# Editing a minibinder against an Acidobacteriota four helix bundle protein

The target was a four helix bundle protein from Acidobacteriota.

Target sequence: MMSENPIVSKSFAFALRTVKLCRILADEHKEYTLSRELLSSGTNIGRYVKAAVSGESRESFVQNMGKALQQADITEYWLQLISFAQLLNENEYESIERDRKEIAKMLTNIVKTSRGKL

Starting binder sequence: MRTIEEMTPEEILRGAERWLERQGDGTYLGRFLGEIARDLKQAIEDNDPDAQAEAIEILRQNISDDALVRYAQ

This is the structural model for those sequences.
């Protein structure tokens, strides 16, 4: 079966994109501190999504999806900061921010809906 | 070959229900999506298109379109 959970696949693809961006920050701009923070938050989105989808309890699911959303919000902060510091051009910022925003919207919907279930 | 856009809410519900039958019962995700499928069924019975769309959005965020199409057959 070619089935794949879309929130899992999109958050993994975003994590890969984050890794590539952080490599550029380190290699081309010699920026290591902001890149480490971005790497952590940007890859942790998918890490928490993975934990949520494999868990057995509602509490674990809601908590991990909430943590994923929190990491998505934190990633926005770092992307904005990196863009304002002129370490990321406007087109690249808008492109990766579009992906982050889509994931954040999906996570918001999942978290809101799962909190209404028992 | 069908696309998700050609499916009725009833067909999407059937796809989701059959897909869920194939999943193990050891994860909360499966139970959560089972609740969403029941919400979709109720929304169809109530002829409530906004509630139908809300349920379908959650299902599609967690079950691929290919799976929904395939399992609805």
């Amino acid at each position: 079966m070619m089935s794949e959970n879309p929130i899992v696949s999109k958050s993994f693809a975003f994590a890969l994109r984050t890794v590539k961006l952080c490599r550029i920050l380190a290699d081309e701009h010699k920026e290591y501190t902001l890149s480490r923070e971005l790497l952590s938050s940007g890859t942790n989105i998918g890490r928490y999504v993975k934990a949520a989808v494999s868990g057995e309890s509602r509490e674990s699911f809601v908590q991990n999806m909430g943590k994923a959303l929190q990491q998505a919000d934190i990633t926005e902060y770092w992307l904005q900061l990196i863009s304002f510091a002129q370490l990321l051009n406007e087109n690249e910022y808008e492109s990766i921010e579009r992906d982050r925003k889509e994931i954040a919207k999906m996570l918001t919907n999942i978290v809101k809906t799962s909190r209404g279930k028992l | 070959m069908r696309t998700i856009e050609e499916m009725t809410p009833e067909e999407i519900l059937r796809g989701a229900e059959r897909w869920l039958e194939r999943q193990g019962d050891g994860t909360y995700l499966g139970r959560f999506l089972g609740e969403i499928a029941r919400d979709l069924k109720q929304a169809i019975e109530d002829n409530d298109p906004d509630a139908q769309a809300e349920a379908i959005e959650i299902l599609r965020q967690n079950i691929s379109d290919d799976a929904l199409v395939r399992y609805a057959q």

All structures and binding changes here were computed, not measured, and reflect how a structure prediction model rated each variant's interface.

## 1. I to L at position 63

Changing the binder's I to L at position 63 sharply reduced predicted binding relative to the starting design, which served as the first template. Binder I63 sat in a loop and only grazed target P6, yet the mutant could not be placed on the target with confidence. So faint a contact did not explain the loss. The loop's shape may have depended on isoleucine, which branches closer to the backbone than leucine.

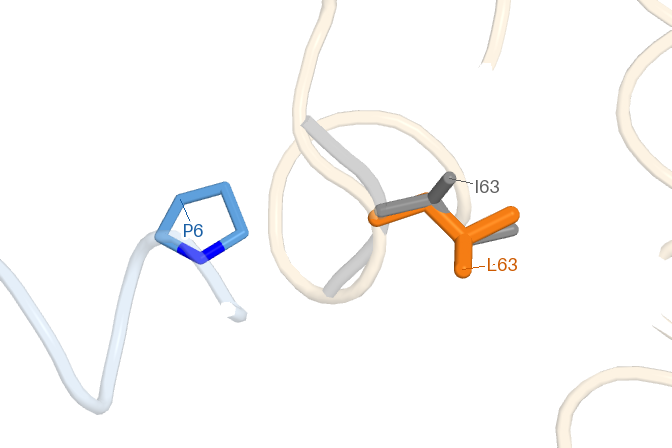
I to L at binder position 63, with the old side chain in gray, the new one in orange and target P6 in blue. These views use one predicted model apiece and draw its polar contacts as dashes; a bond that most other predictions lack is treated as absent in the text.

## 2. A to M at position 67

Predicted binding was essentially unchanged by A to M at position 67, and the edit was not kept. Neither side chain made a lasting contact with the target from this spot in binder helix 4. A hydrogen bond appeared elsewhere, between binder E57 and target N109, without evident benefit.

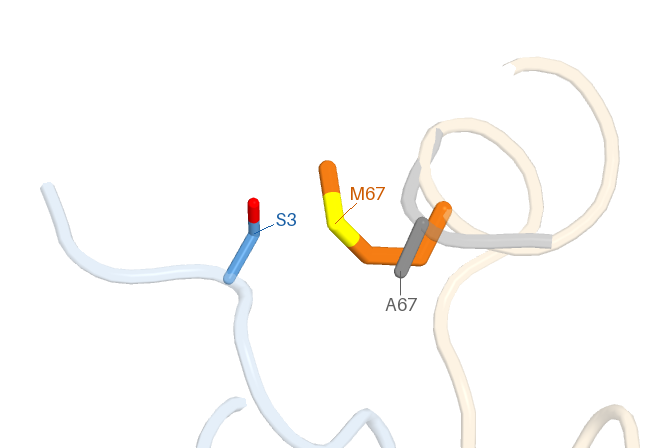
A to M at binder position 67, shown with target S3.

## 3. Y to R at position 28

The edit Y to R at position 28 was computed to be strongly unfavorable. In the template, Y28 of binder helix 2 lay against target S57, R58 and F61, and its backbone hydrogen bonded to that of target G55. The mutant gave no reliable bound structure to inspect. Plausibly it suffered from losing the aromatic ring and bringing a positive charge near target R58.

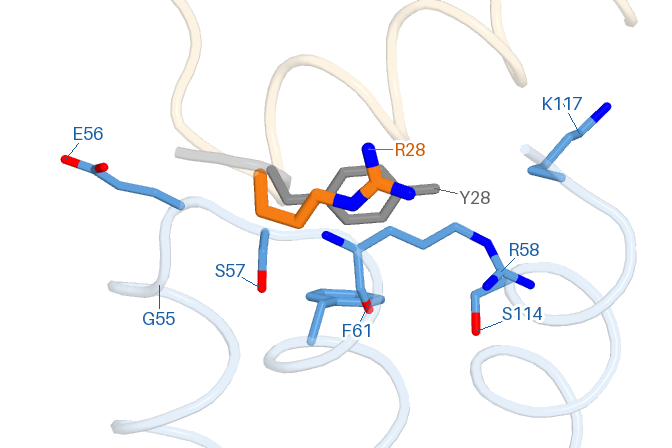
Y to R at binder position 28, overlaid on the template's pose, with target G55, E56, S57, R58, F61, S114 and K117.

## 4. Y to E at position 28

With Y to E at position 28, predicted binding was reduced. Binder E28 kept the backbone bond to target G55 and the packing against S57, R58 and F61, and it added a salt bridge to R58. Binder E35 also paired with target R58, while binder F32 traded target K117 for R58 and binder I36 picked up K117. Complementary charges apparently could not replace the broad surface of the tyrosine ring, so Y28 stayed.

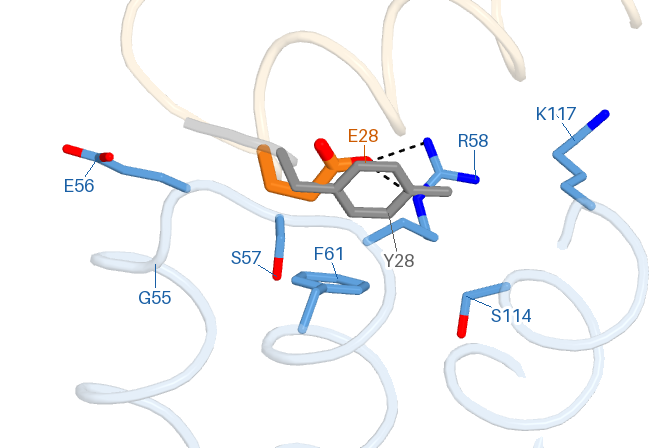
Y to E at binder position 28, with target G55, E56, S57, R58, F61, S114 and K117.

## 5. Y to F at position 71

The mutant carrying Y to F at position 71 left predicted binding about the same and was not adopted. The edit removed a hydroxyl from binder helix 4, at a site where neither ring consistently reached the target.

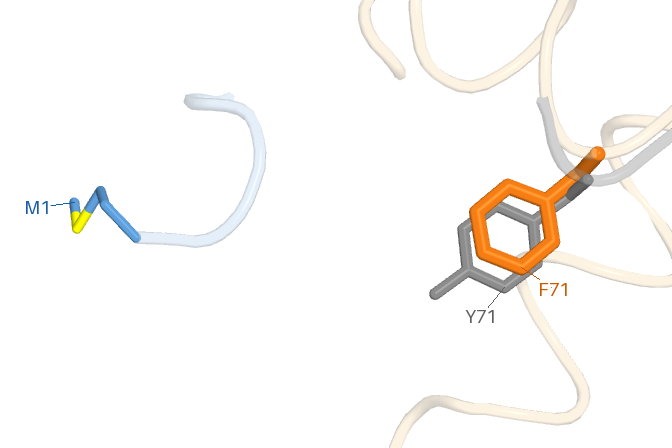
Y to F at binder position 71, shown with target M1.

## 6. I to R at position 63

Going from I to R at position 63 was computed to be unfavorable. Binder R63 brushed target E4 and N5 as well as P6, but formed no salt bridge with E4. These marginal contacts left the drop unexplained, though it again suggested a structural role for the loop's isoleucine, which was retained.

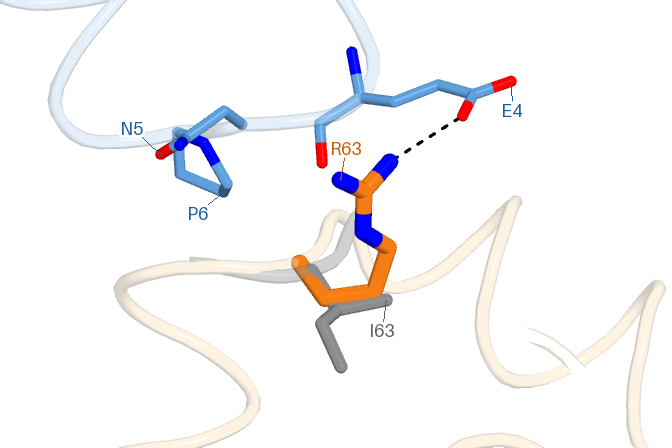
I to R at binder position 63, with target E4, N5 and P6.

## 7. I to M at position 58

Changing I to M at position 58 improved predicted binding, and this mutant became the template. Both side chains rested against target N109, I110 and T113 from binder helix 3, so no new partner accounted for the gain. Methionine is longer and more flexible, and it may have fitted the same stretch of target helix more comfortably.

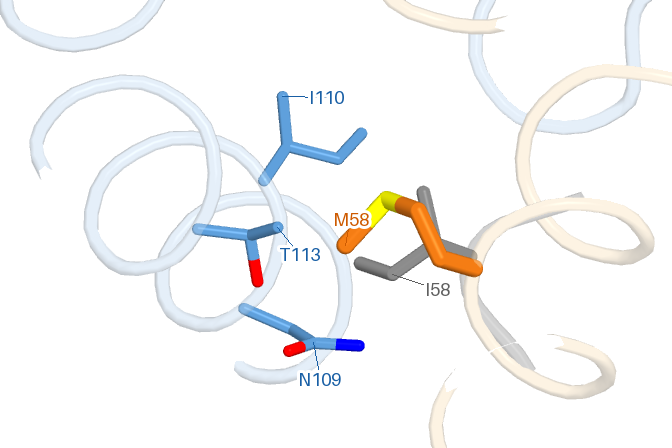
I to M at binder position 58, with target N109, I110 and T113.

## 8. D to Y at position 39

Predicted binding was greatly reduced by D to Y at position 39. In binder helix 2, D39 had formed a salt bridge with target K117, whereas Y39 found no stable partner. Binder F32 and E35 also lost their hold on K117, and a new contact between binder I36 and target L118 did not compensate. The carboxylate probably helped position the lysine where those other residues could pack against it. The template kept D39.

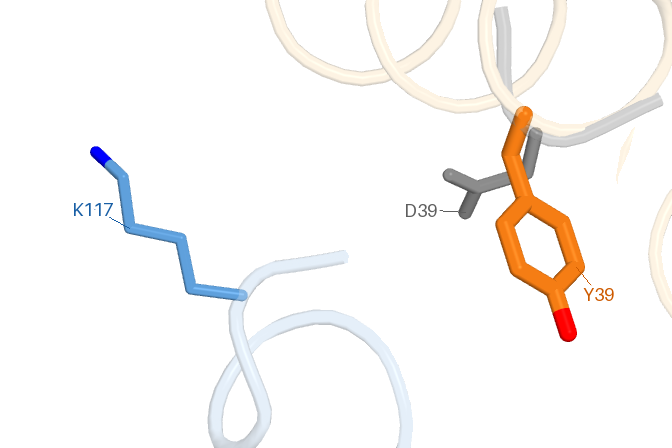
D to Y at binder position 39, shown with target K117.

## 9. N to F at position 62

The edit N to F at position 62 was computed to be strongly favorable and joined M58 in the template. In binder helix 3, N62 had only skimmed target E4, N5, P6, I7 and I110. Binder F62 instead nestled against target I7, F61, M65 and I110.

The likely reason for the gain was that a nonpolar ring now covered a hydrophobic patch that the small polar amide had left largely unused. Binder Q61 also gained contact with target I110. The improvement came despite the loss of its hydrogen bond to target N109, and of packing between binder A67 and target E4.

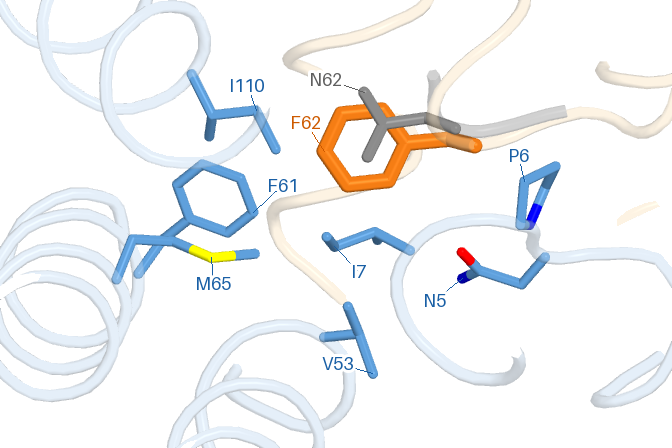
N to F at binder position 62, with target N5, P6, I7, V53, F61, M65 and I110.

## 10. Y to R at position 28

On the template containing M58 and F62, Y to R at position 28 greatly reduced predicted binding. Binder R28 still touched target S57 and F61, but lacked the tyrosine's packing against target R58 and its backbone bond to G55. That fitted the idea of repulsion between the arginines, and the gains in helix 3 had evidently not made Y28 dispensable.

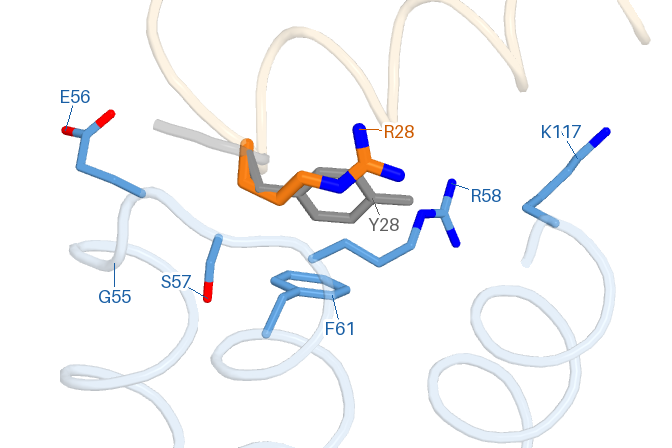
Y to R at binder position 28, with target G55, E56, S57, R58, F61 and K117.

## 11. E to R at position 21, E to A at position 45, Q to H at position 61

This mutant combined E to R at position 21, E to A at position 45 and Q to H at position 61, and predicted binding was improved. All three edits passed into the template.

Binder positions 21 and 45, in helices 1 and 2, had no persistent target contact before or after. In helix 3, H61 preserved the glutamine's backbone bond to target I7 and its packing against M106 and I110, while adding a hydrogen bond to N109. That bond was a plausible contributor, but no edit was tested alone, and the other two also made the binder less negative.

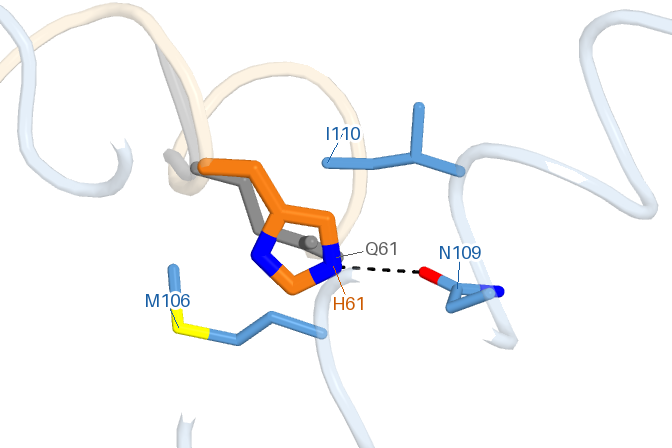
Q to H at binder position 61, with target M106, N109 and I110.

## 12. S to N at position 64

With S to N at position 64, predicted binding was effectively unchanged, and serine stayed. This binder loop residue remained against target E4 but lost its backbone hydrogen bond to it, suggesting that the bond contributed little or that its loss was offset.

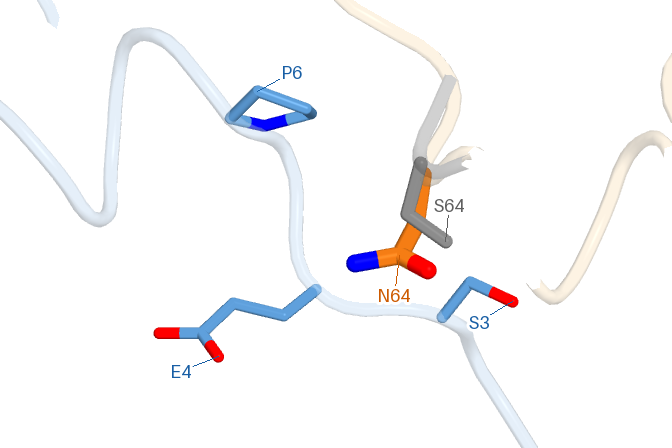
S to N at binder position 64, with target S3, E4 and P6.

## 13. I to W at position 63

Going from I to W at position 63 was computed to be highly unfavorable. Both side chains made only glancing contact with target E4 and P6, so the interface offered no clear explanation. Since leucine and arginine had also fared poorly, a need for isoleucine's particular shape seemed more likely than a problem of bulk alone.

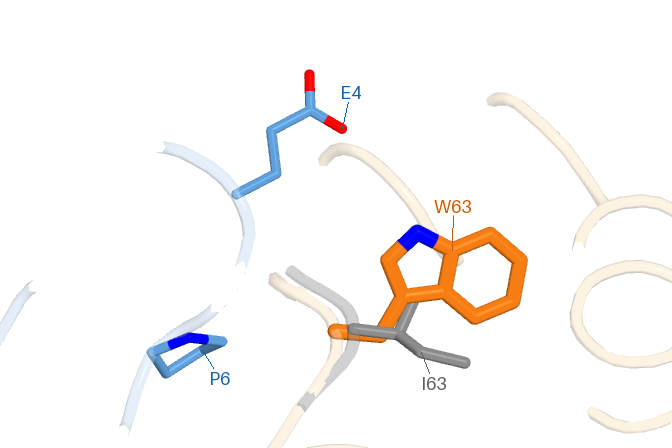
I to W at binder position 63, shown with target E4 and P6.

## 14. F to Y at position 62

Changing F to Y at position 62 sharply reduced predicted binding. Binder Y62 still met target I7, F61 and I110 but lost M65, and binder F32 came away from target F61. The only chemical difference was a hydroxyl, which was probably too polar or too crowded in this hydrophobic patch. The template kept phenylalanine.

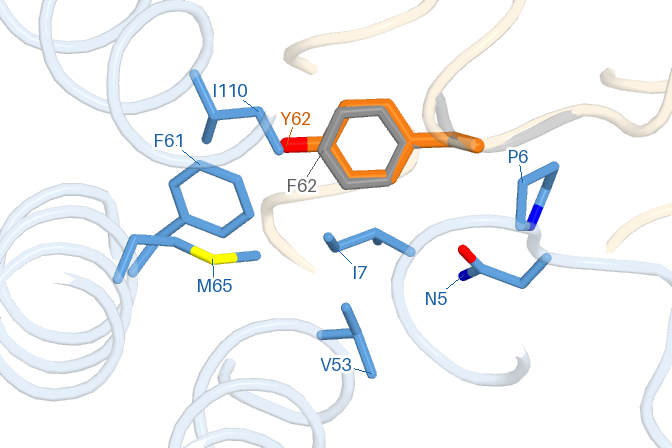
F to Y at binder position 62, with target N5, P6, I7, V53, F61, M65 and I110.

## 15. Y to L at position 28, F to Q at position 32, D to L at position 39

Together, Y to L at position 28, F to Q at position 32 and D to L at position 39 were computed to be very unfavorable. All lay in binder helix 2. Binder L28 touched target E56, S57 and R58, but lost F61 and the backbone bond to G55. Binder Q32 kept target F61 and reached L118, giving up T113, S114 and K117. Binder L39 could form no salt bridge and scarcely reached target K117.

Binder L29, R31 and E35 also lost their respective contacts with target F61, E56 and K117. A new salt bridge from binder E54 to target K117 and packing of binder E57 against target N109 did not make up the difference. The damage could not be assigned to any single edit.

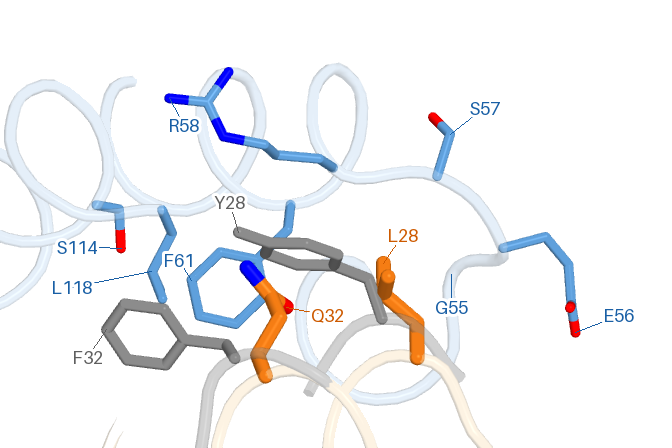
Y to L at binder position 28 and F to Q at position 32, with target G55, E56, S57, R58, F61, S114 and L118.

## 16. T to R at position 27

Predicted binding was about unchanged by T to R at position 27, so the template stood. Either residue leaned on target S54 from this binder loop, and binder Y28 gained a contact with target E56. Position 27 thus accepted an arginine that its neighbor had not, perhaps because the side chain had room to point toward solvent.

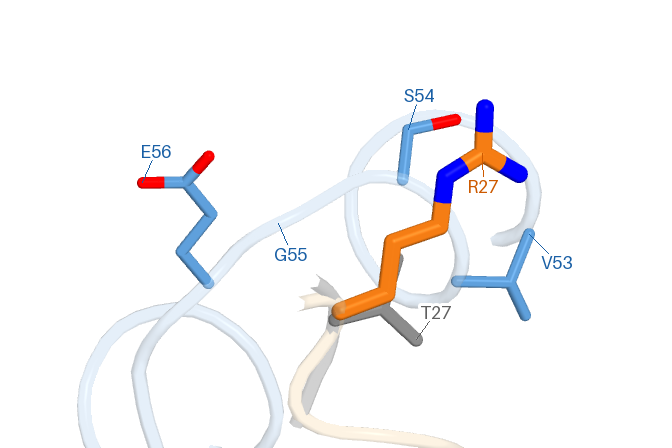
T to R at binder position 27, with target V53, S54, G55 and E56.

## 17. L to F at position 29, R to K at position 31, I to V at position 63

This mutant combined L to F at position 29, R to K at position 31 and I to V at position 63, and predicted binding was reduced. In binder helix 2, F29 met target V53 and F61 as leucine had, but K31 lost the arginine's hydrogen bond to the backbone of target E56. Binder V63, like isoleucine, only grazed target E4 and P6.

Elsewhere, binder W19 gained a hydrogen bond to target E4, and binder H61 and S64 gained packing against target N109 and P6, respectively. The lost bond and the sensitivity of position 63 were both reasonable suspects, but the edits were not separated, and none was kept.

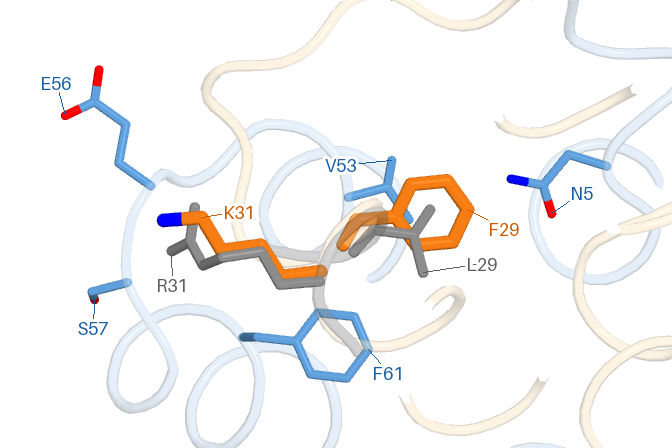
L to F at binder position 29 and R to K at position 31, with target N5, V53, E56, S57 and F61.

## 18. M to L at position 7, Q to K at position 23, M to I at position 58

Together, M to L at position 7, Q to K at position 23 and M to I at position 58 left predicted binding roughly unchanged and were not adopted. Binder loop positions 7 and 23 had no regular target partners in either form, while I58 met target N109, I110 and T113 just as methionine had.

Binder Y28, E57 and F62 gained contacts with target E56, N109 and V53, respectively, while binder F32 and E35 lost target K117. Methionine's earlier advantage may have faded in this template, or the accompanying edits may have masked its loss.

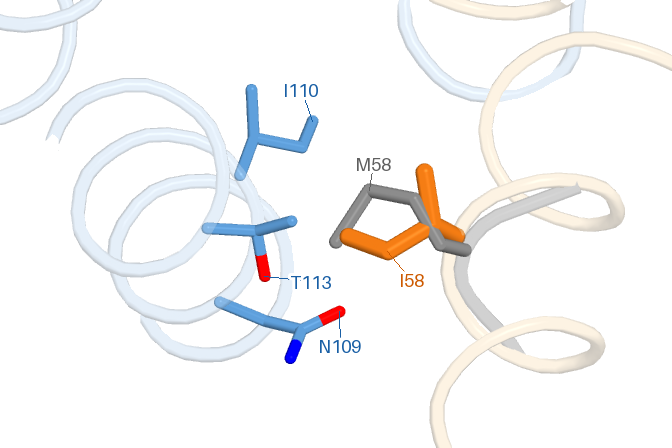
M to I at binder position 58, with target N109, I110 and T113.

## The final design and what the predictions favored

The best design overall was mutant 11, whose predicted binding was greatly improved over the start and whose interface was modelled with confidence. It carried E to R at position 21, E to A at position 45, I to M at position 58, Q to H at position 61 and N to F at position 62.

Final binder sequence: MRTIEEMTPEEILRGAERWLRRQGDGTYLGRFLGEIARDLKQAIADNDPDAQAEAIEMLRHFISDDALVRYAQ

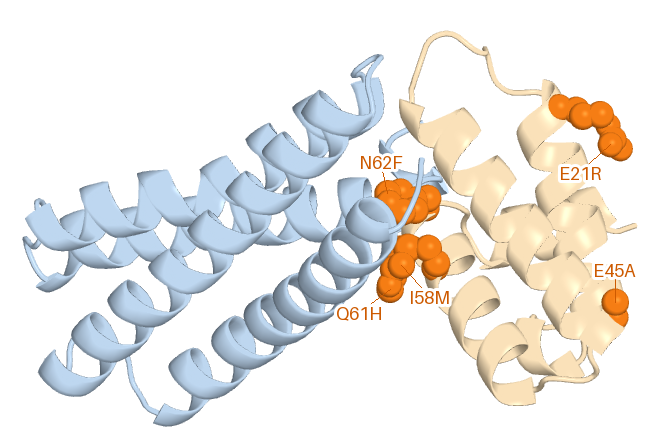
The whole final complex, with the target in pale blue, the binder in pale orange and side chains that differ from the start as orange spheres.

In binder helix 3, the predictions most clearly favored phenylalanine at position 62, against target I7, F61, M65 and I110. Position 58 suited a nonpolar side chain along target N109, I110 and T113, with methionine ahead of isoleucine when compared alone. Position 61 supplied a backbone bond to target I7, and histidine there also bonded to target N109, though its own contribution was not isolated.

In binder helix 2, the predictions favored keeping aromatic Y28 against target S57, R58 and F61, and acidic D39 paired with target K117. Nonpolar L29 and F32 flanked target F61, and R31 reached the backbone of target E56, but these binder residues were edited only in combinations. In the loop after helix 3, isoleucine was preferred at position 63 despite its minimal contact.

The binder edits to avoid, by these predictions, were a charged residue at 28, loss of the acid at 39, a polar group at 62 and replacement of I63. Positions 27, 64, 67 and 71 tolerated the edits tried but offered no predicted gain.